Substitutions in a nanobody against a YhcH/YjgK/YiaL family protein

The target is a YhcH/YjgK/YiaL family protein from Bacteroidota.

Target sequence: MIIDKVENLDRYALSEDLRAAIKENAKTDTEHFERGKFDIASDDSLFGIRLEYDTKDEGECLWEAHRKYVDVHLILEGEEMVFVNDIQSMKSSKPYVNADDYELFVGEAKDEVVLRKGMFLVLYPNEVHKTSVHHAKPNQVSKVVLKMLALR

Starting nanobody, numbered sequentially along the chain: QVQLQESGGGLVQAGGSLRLSCAASERISSNDIMGWFRQAPGREREFLAQIGWETGITYYAESVKDRTTISRDNAKNTVYLEMNNLNADDTGIYFCAAIVIRASLDVIYDVYWGQGTQVTVSS

In silico complex, binder last:
């Protein structure tokens, strides 16, 4: 797991394509925010999803992990809590869905972080995460999730 | 668009038990998660339990796990909550919820709520 301000992005050994995508999408104009999937690489190795939602109570939110893609969560407006644990400490509650690259889990958090405007969060396939939880009170989040094929 | 209807609320004596039912207006998908929550007067809504519709795998809030059981009947499209050894702190409105997954390359979901059923625990 990596979490920092986008201004510190160059401290981390990320692929050049991912670094460029983070920098570009950190500048997204939320007044003209087109929700949905968008392509970055022509071979599906890197794409993004623009999301907008109200945060929820923790019990309403799902634990998930991915196998195919590394996630980068980039908050453009608002804030959310993110809970994380290692996949070996979690119990599968819905088997991996290959078509949509997700598995659901139940269990307890090991780490909790607040993801705010101007921050990025990198989550690898072994990191089970629960997002979209409000920190102090409900608020609206505008977020980009970048998806990059995981290296073997 | 799923509508949820809770039933089985009412007045219960302290030390007693409750059994709530929640019927869905449409067939619950294998991908869906069903849950129970409650809200006491002047408090925030509290998670109690959830069940995966297909797998039957359950998860409980720590505060109630020793006296609470969630179950489902796939054929009746219904989820149940049983809670034993009730006390005054269990008084509140009990809500059924459906977490409906609309996954498309990420986990995107909506939460649908029932209207709630009042449970009152008397001494």
């Amino acid at each position: 797991m990596i979490i920092d301000k986008v201004e510190n992005l160059d401290r981390y050994a990320l692929s050049e394509d991912l670094r460029a995508a983070i920098k570009e999408n950190a500048k997204t104009d939320t007044e003209h925010f087109e929700r949905g999937k968008f392509d970055i690489a022509s071979d599906d190795s890197l794409f993004g999803i623009r999301l907008e939602y109200d945060t929820k109570d923790e019990g309403e939110c799902l634990w998930e992990a991915h196998r195919k893609y590394v996630d980068v969560h980039l908050i453009l407006e608002g804030e959310e809590m993110v809970f994380v644990n290692d996949i070996q400490s979690m119990k599968s509650s819905k088997p991996y869905v290959n078509a949509d690259d997700y598995e659901l889990f139940v269990g307890e958090a090991k780490d909790e972080v607040v993801l705010r405007k101007g921050m990025f969060l990198v989550l690898y396939p072994n990191e089970v995460h629960k997002t979209s939880v409000h920190h102090a009170k409900p608020n609206q989040v505008s977020k980009v999730v970048l998806k990059m094929l995981a290296l073997r | 668009q799923v509508q949820l209807q809770e039933s089985g609320g009412g007045l219960v004596q302290a030390g007693g038990s409750l059994r709530l039912s929640c019927a869905a207006s449409e067939r619950i998908s294998s991908n869906d998660i069903m849950g129970w929550f409650r809200q006491a007067p002047g408090r925030e809504r509290e998670f109690l339990a959830q069940i995966g519709w297909e797998t039957g795998i359950t998860y409980y809030a720590e505060s109630v796990k020793d006296r609470t059981t969630i179950s489902r009947d796939n054929a009746k499209n219904t989820v149940y909550l049983e809670m034993n050894n009730l006390n005054a702190d269990d008084t509140g409105i009990y809500f059924c919820a459906a977490i409906v997954i609309r996954a498309s390359l990420d986990v995107i979901y909506d939460v649908y709520w029932g209207q709630g059923t009042q449970v009152t625990v008397s001494s």

All structures and binding effects here are computed estimates that only experiments could confirm.

1. Will I101T and S104N, both in CDR3, let the binder engage the target more strongly? Prediction: No, far less strongly. The binder's I101 rests against target L62, whereas the smaller, polar threonine only grazes L62, Y102 and L104. Position 104 makes little contact as either serine or asparagine. These modest contact changes do not fully explain so large a drop.

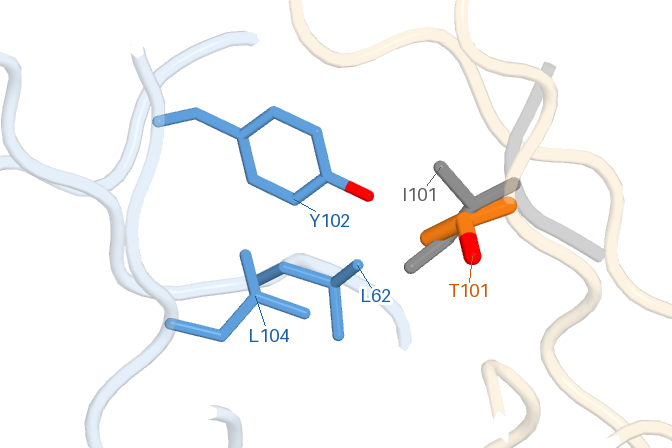
I101T beside target L62, Y102 and L104, with the old side chain gray, the new one orange and target residues blue. In every panel, a dashed line is a polar contact in that particular model; some don't hold up in repeat predictions, and the text doesn't count them.

2. How would binding shift if the binder took on L105N and V111S in CDR3? Prediction: It would probably strengthen. N105 keeps leucine's contacts with target K37 and F47 and its backbone hydrogen bond to D100. Position 111 trades packing against target K56 for a hydroxyl hydrogen bond to E60, and binder D106 gains a backbone bond to target D100. Neither substitution can be credited alone, and both enter the parent sequence.

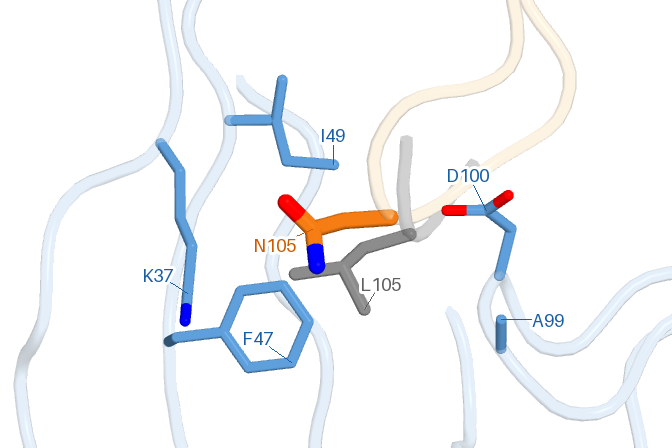
L105N with target K37, F47, I49 and D100.

3. Relative to the parent sequence, would I57L in CDR2 and Y109R in CDR3 raise or lower binding? Prediction: Lower it sharply, most likely. L57 still touches target S93. Y109 lies against target K56, C61 and L62 and hydrogen-bonds to the L62 backbone; arginine retains only the L62 packing and bonds to the T131 backbone instead. Binder residues 105 and 106 also lose their backbone bonds to target D100, suggesting a wider disturbance of CDR3.

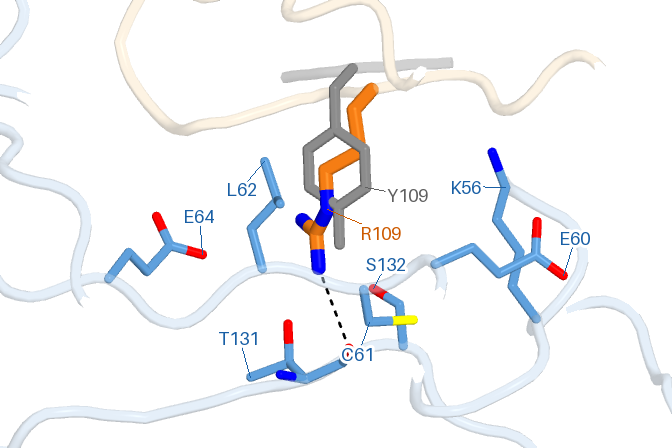
Y109R among target K56, C61, L62 and T131.

4. Do Y59D in CDR2 and S111G reduce how well the binder holds the target? Prediction: Yes, greatly, and no reliable bound arrangement emerges. In the parent sequence, Y59 covers target V106 and G107 and hydrogen-bonds to E108 and the G107 backbone. Aspartate would bring a negative charge toward E108, and glycine has no hydroxyl for target E60, but these explanations remain conjecture.

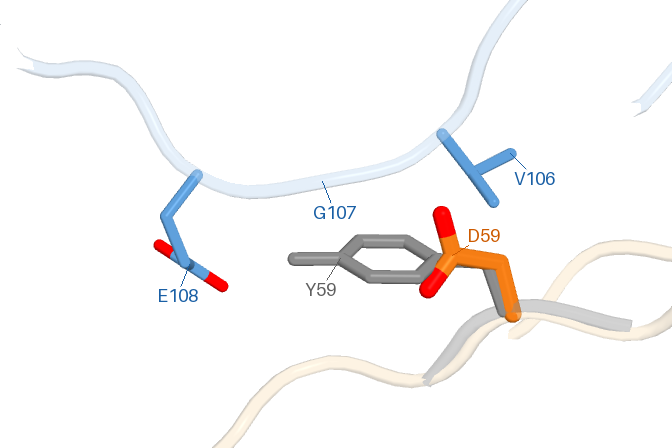
Y59D, laid onto the earlier design's pose, near target V106, G107 and E108.

5. Might Y59I, with A103T in CDR3, make this a weaker binder? Prediction: Yes, a weaker binder. Isoleucine still meets target V106 but cannot make tyrosine's hydrogen bonds, and binder T55 loses its bond to the target S93 backbone. T103 keeps alanine's packing against target D100 and Y102 and adds a hydrogen bond to D100. The CDR2 losses plausibly outweigh that gain.

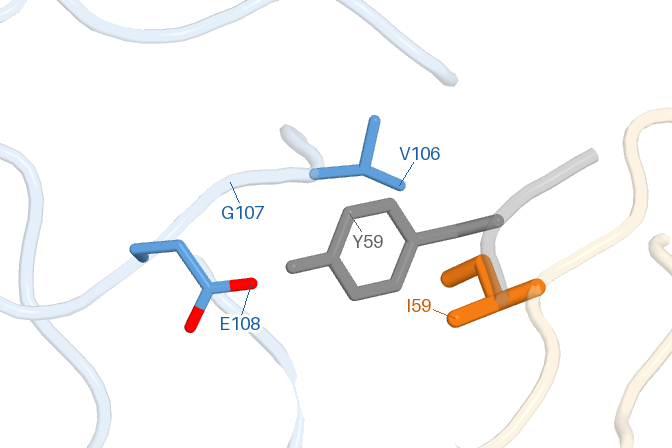
Y59I beside target V106, G107 and E108.

6. Will I101F and N105H let the binder engage the target more strongly? Prediction: No, much less strongly. F101 extends beyond target L62 to Y102 and L104, while H105 keeps target K37 and F47 but cedes its D100 backbone bond to binder S104. Binder I33 and A103 lose their packing, so the two rings may crowd their neighbors out of place.

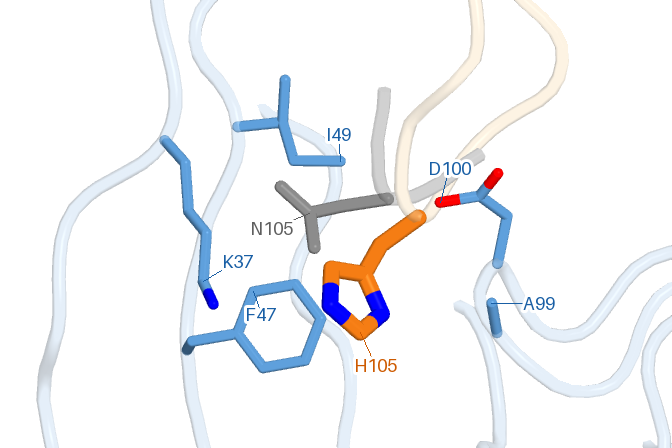
N105H with target K37, F47, I49 and D100.

7. How would binding shift with I33V in CDR1 and V107I in CDR3? Prediction: It would probably not shift appreciably. V33 still meets target L62, and I107 keeps target E64 and Y102 while losing L104. Small gains and losses elsewhere may balance. Both sites seem to tolerate similar branched side chains, and the parent sequence stays.

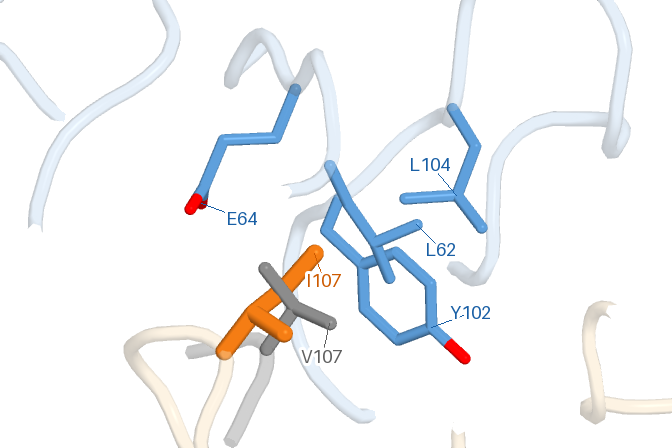
V107I near target L62, E64, Y102 and L104.

8. Would Y59R and S111Q be expected to raise or lower binding? Prediction: Lower it a great deal, most likely. The binder settles in a different orientation, without Y59's contacts at target V106, G107 and E108 or S111's bond to E60. R59 forms a salt bridge with target E52 but lies near the like-charged R35, which Q111 also touches. These contacts belong to another pose, so they say little about the original site.

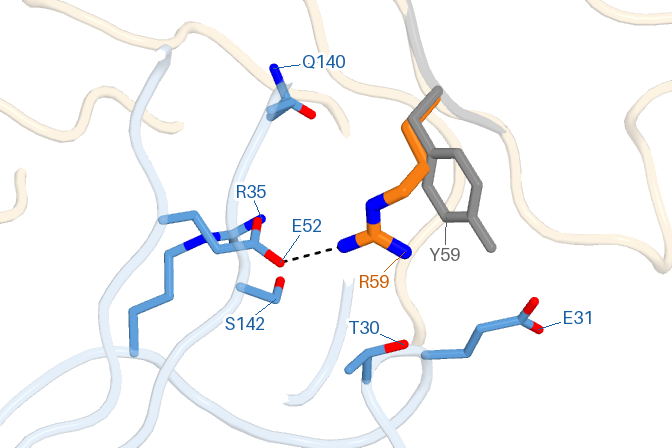
Y59R, with the old binder laid onto the new pose, near target R35 and E52.

9. Do I101V and Y109L reduce the binder's hold on the target? Prediction: Yes, the hold is reduced. V101 touches target Y102 instead of L62. L109 keeps target C61 and L62 and makes a backbone bond to K56, but loses tyrosine's packing on K56 and its bond to L62. CDR3's backbone bonds to target D100 also disappear. Leucine may replace only part of what the aromatic ring and its hydroxyl provide.

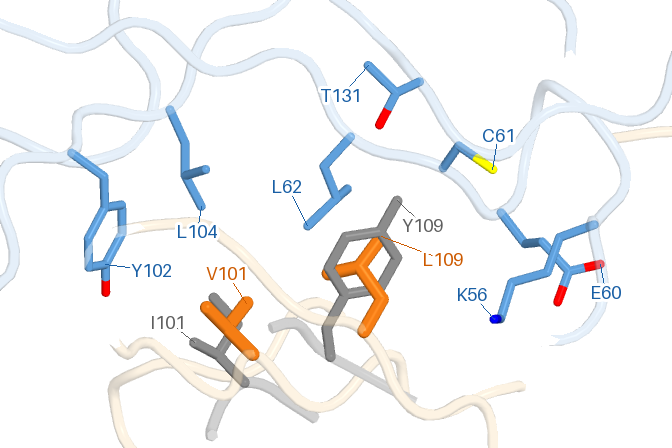
Y109L and I101V among target K56, C61, L62 and Y102.

10. Does pairing I101V with Y109R make a weaker binder than the parent sequence? Prediction: Yes, a far weaker one. V101 again shifts to target Y102. R109 gains a salt bridge with target E64 but loses C61 and the bond to L62, and CDR3 again loses its backbone bonds to D100. This candidate differs from the previous one only at 109, so arginine suits the site less than leucine, perhaps because uncharged packing matters more here than an ion pair.

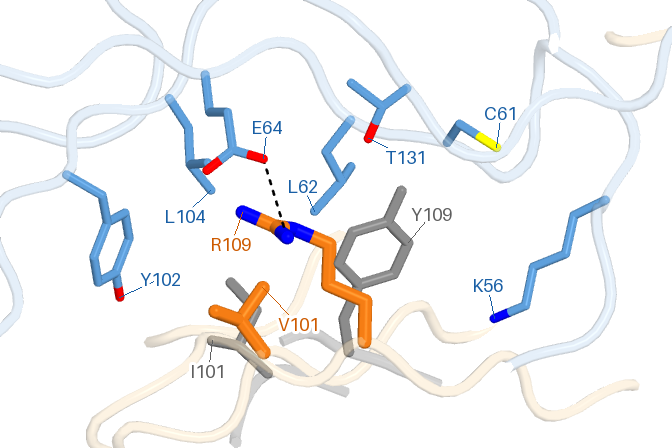
Y109R and I101V among target K56, C61, L62, E64 and Y102.

11. Will D106M and V107Y in CDR3 let the binder engage the target more strongly? Prediction: No, less strongly. Methionine escapes the nearby negative charges of target E64 and D71 and touches K37 and I49, but forfeits the K147 salt bridge. Y107 leaves target Y102 and L104 and hydrogen-bonds to H66, D71, H73 and H129. Binder I33 and A103 lose their packing, suggesting that the new bonds cost some of the surrounding fit.

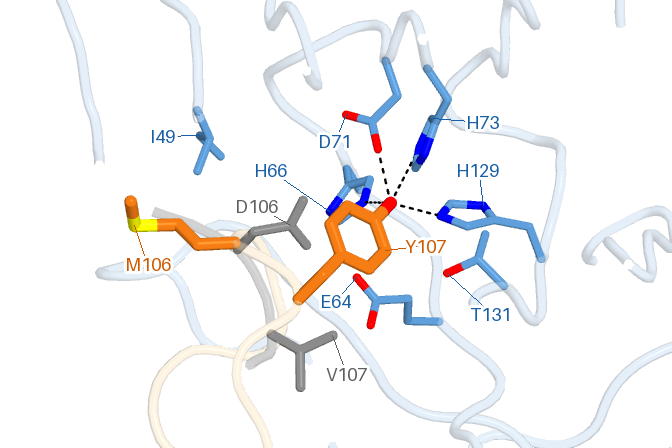
V107Y and D106M, with the old binder laid onto the new pose, near target I49, E64, H66, D71, H73 and H129.

12. How would binding shift with G52T in CDR2 and S104D in CDR3? Prediction: It would probably strengthen. Glycine makes no steady contact, whereas T52 rests against the target's strand at S93, and binder I57 now reaches K91 too. D104 replaces a barely engaged serine and sits near the like-charged target D100, so its contacts offer no explanation. Fuller packing along the strand is a plausible reason, though it is not isolated. Both substitutions join the parent sequence.

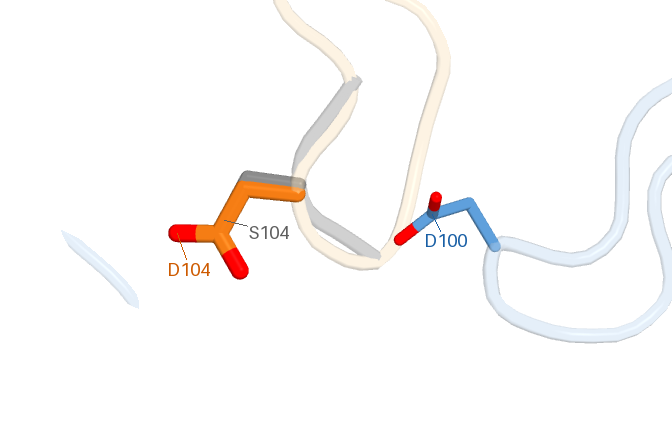
S104D beside target D100.

13. Relative to this new parent sequence, would I101V and S111A raise or lower binding? Prediction: Neither; they would likely leave it about unchanged. V101 only brushes target L62 and Y102, and A111 cannot hydrogen-bond to target E60, while binder V107 regains target L104. Neither close packing at 101 nor the serine's bond appears essential here. The parent sequence is kept.

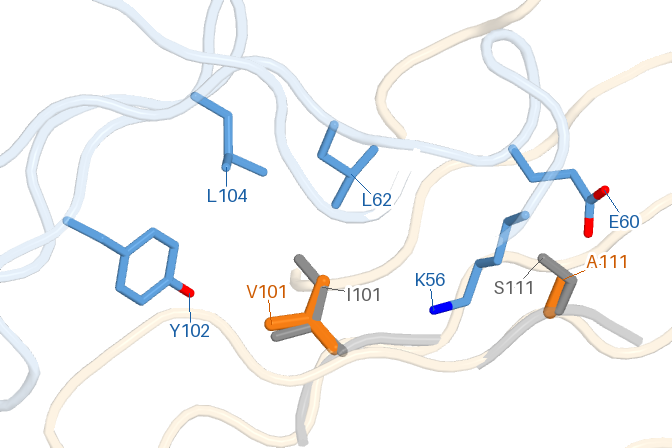
I101V and S111A near target E60, L62 and Y102.

14. Do I101V and N105G reduce how well the binder holds the target? Prediction: No, the hold is essentially unaffected. V101 again makes only light contact, and glycine gives up asparagine's packing on target K37 and F47 and the backbone bond to D100. Binder D106 and I108 gain contacts with target I49 and L51, respectively, which may compensate. Neither substitution is carried forward.

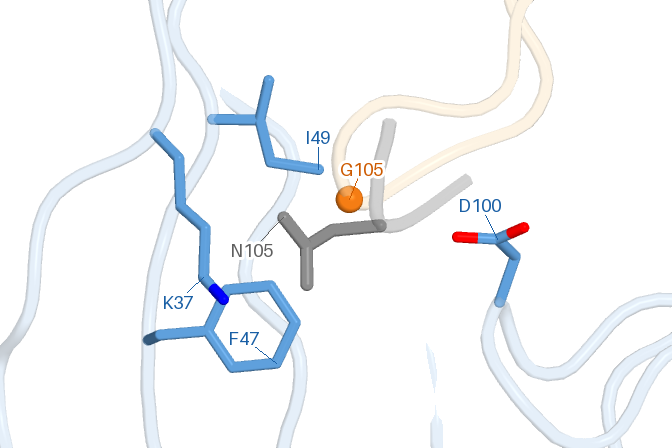
N105G with target K37, F47, I49 and D100.

15. Might T55R in CDR2 and I99L in CDR3 make this a weaker binder? Prediction: Yes, much weaker. R55 touches target P95 instead of bonding to the S93 backbone, while binder E54 loses its salt bridge to target K94 and I57 loses K91. L99 preserves the contacts with target E60 and L62. A long, positive side chain may unsettle CDR2 beside these lysines, although leucine's different shape could also contribute.

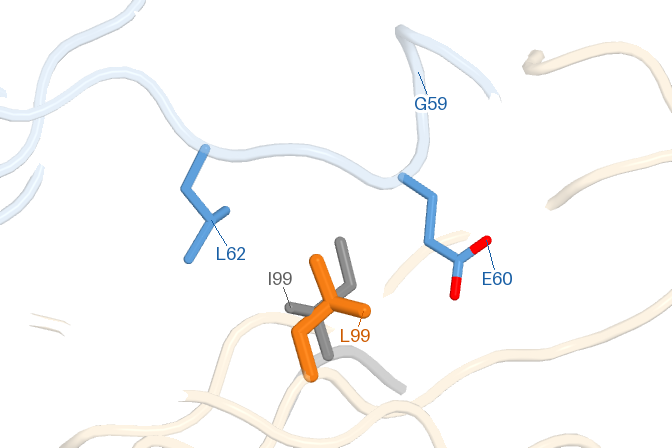
I99L against target G59, E60 and L62.

16. Will E54K and Y59N, both in CDR2, let the binder engage the target more strongly? Prediction: No, less strongly. Reversing the charge at 54 removes the salt bridge with target K94 and leaves no steady contact. N59 touches target V106 but seems too short to make tyrosine's bonds to G107 and E108. Either loss could explain the decline.

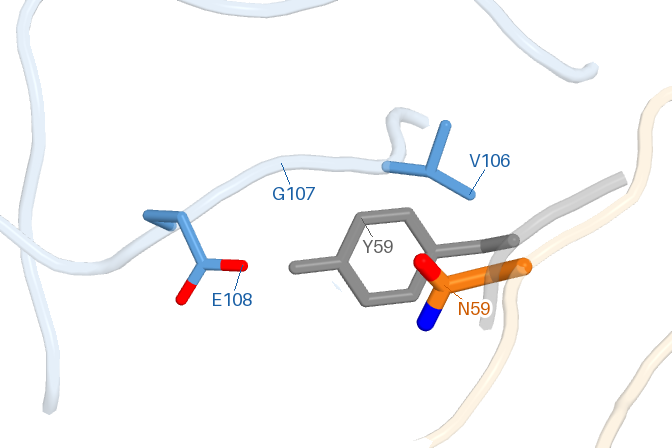
Y59N beside target V106, G107 and E108.

17. How would binding shift with T52S and I57A in CDR2? Prediction: It would likely weaken. S52 exchanges packing on target S93 for a hydrogen bond to its backbone, and A57 keeps S93 but no longer reaches K91. Trimming both side chains probably leaves this strand less well covered.

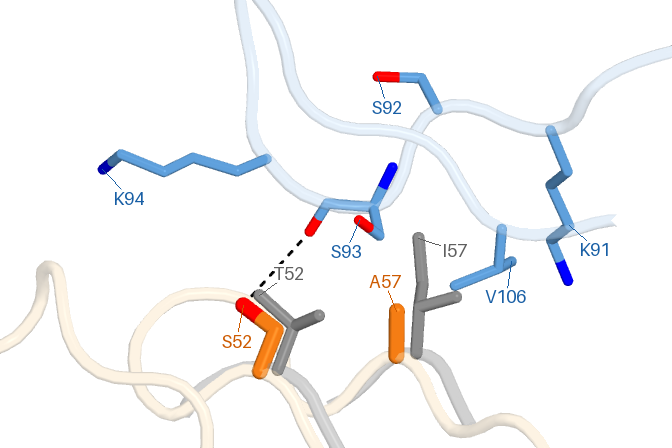
I57A and T52S along target K91, S92, S93 and K94.

The best design overall is candidate 12, which carries G52T, S104D, L105N and V111S. It is predicted to bind better than the starting nanobody, with a confidently modelled interface.

Final sequence: QVQLQESGGGLVQAGGSLRLSCAASERISSNDIMGWFRQAPGREREFLAQITWETGITYYAESVKDRTTISRDNAKNTVYLEMNNLNADDTGIYFCAAIVIRADNDVIYDSYWGQGTQVTVSS

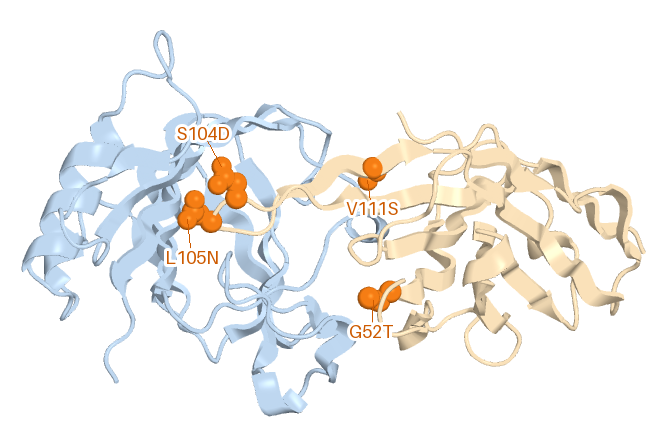
The whole final complex, with the target pale blue, the binder pale orange and side chains that differ from the start as orange spheres.

For this target, the predictions favor a tyrosine at binder position 59, to cover target V106 and bond to G107 and E108, and another at 109, against target K56, C61 and L62. Every candidate replacing either fares worse, though always alongside a second substitution. Along the target's K91 to K94 strand, they favor branched side chains at binder positions 52 and 57, an acid at 54 and threonine at 55. In CDR3, they favor keeping D106 paired with target K147 and a compact hydrophobic residue at 107. Binder I33, F37, F47, I99 and W113 supply nonpolar packing around target G59, E60 and L62.

There appears to be latitude for valine at binder positions 33 and 101, glycine at 105 and alanine at 111. The predictions argue against arginine at 109 and, less directly, against positive charges at 54, 55 or 59 and added rings at 101, 105 or 107. Above all, they favor changes that preserve the neighboring contacts, since a new hydrogen bond or salt bridge often accompanies a weaker predicted complex.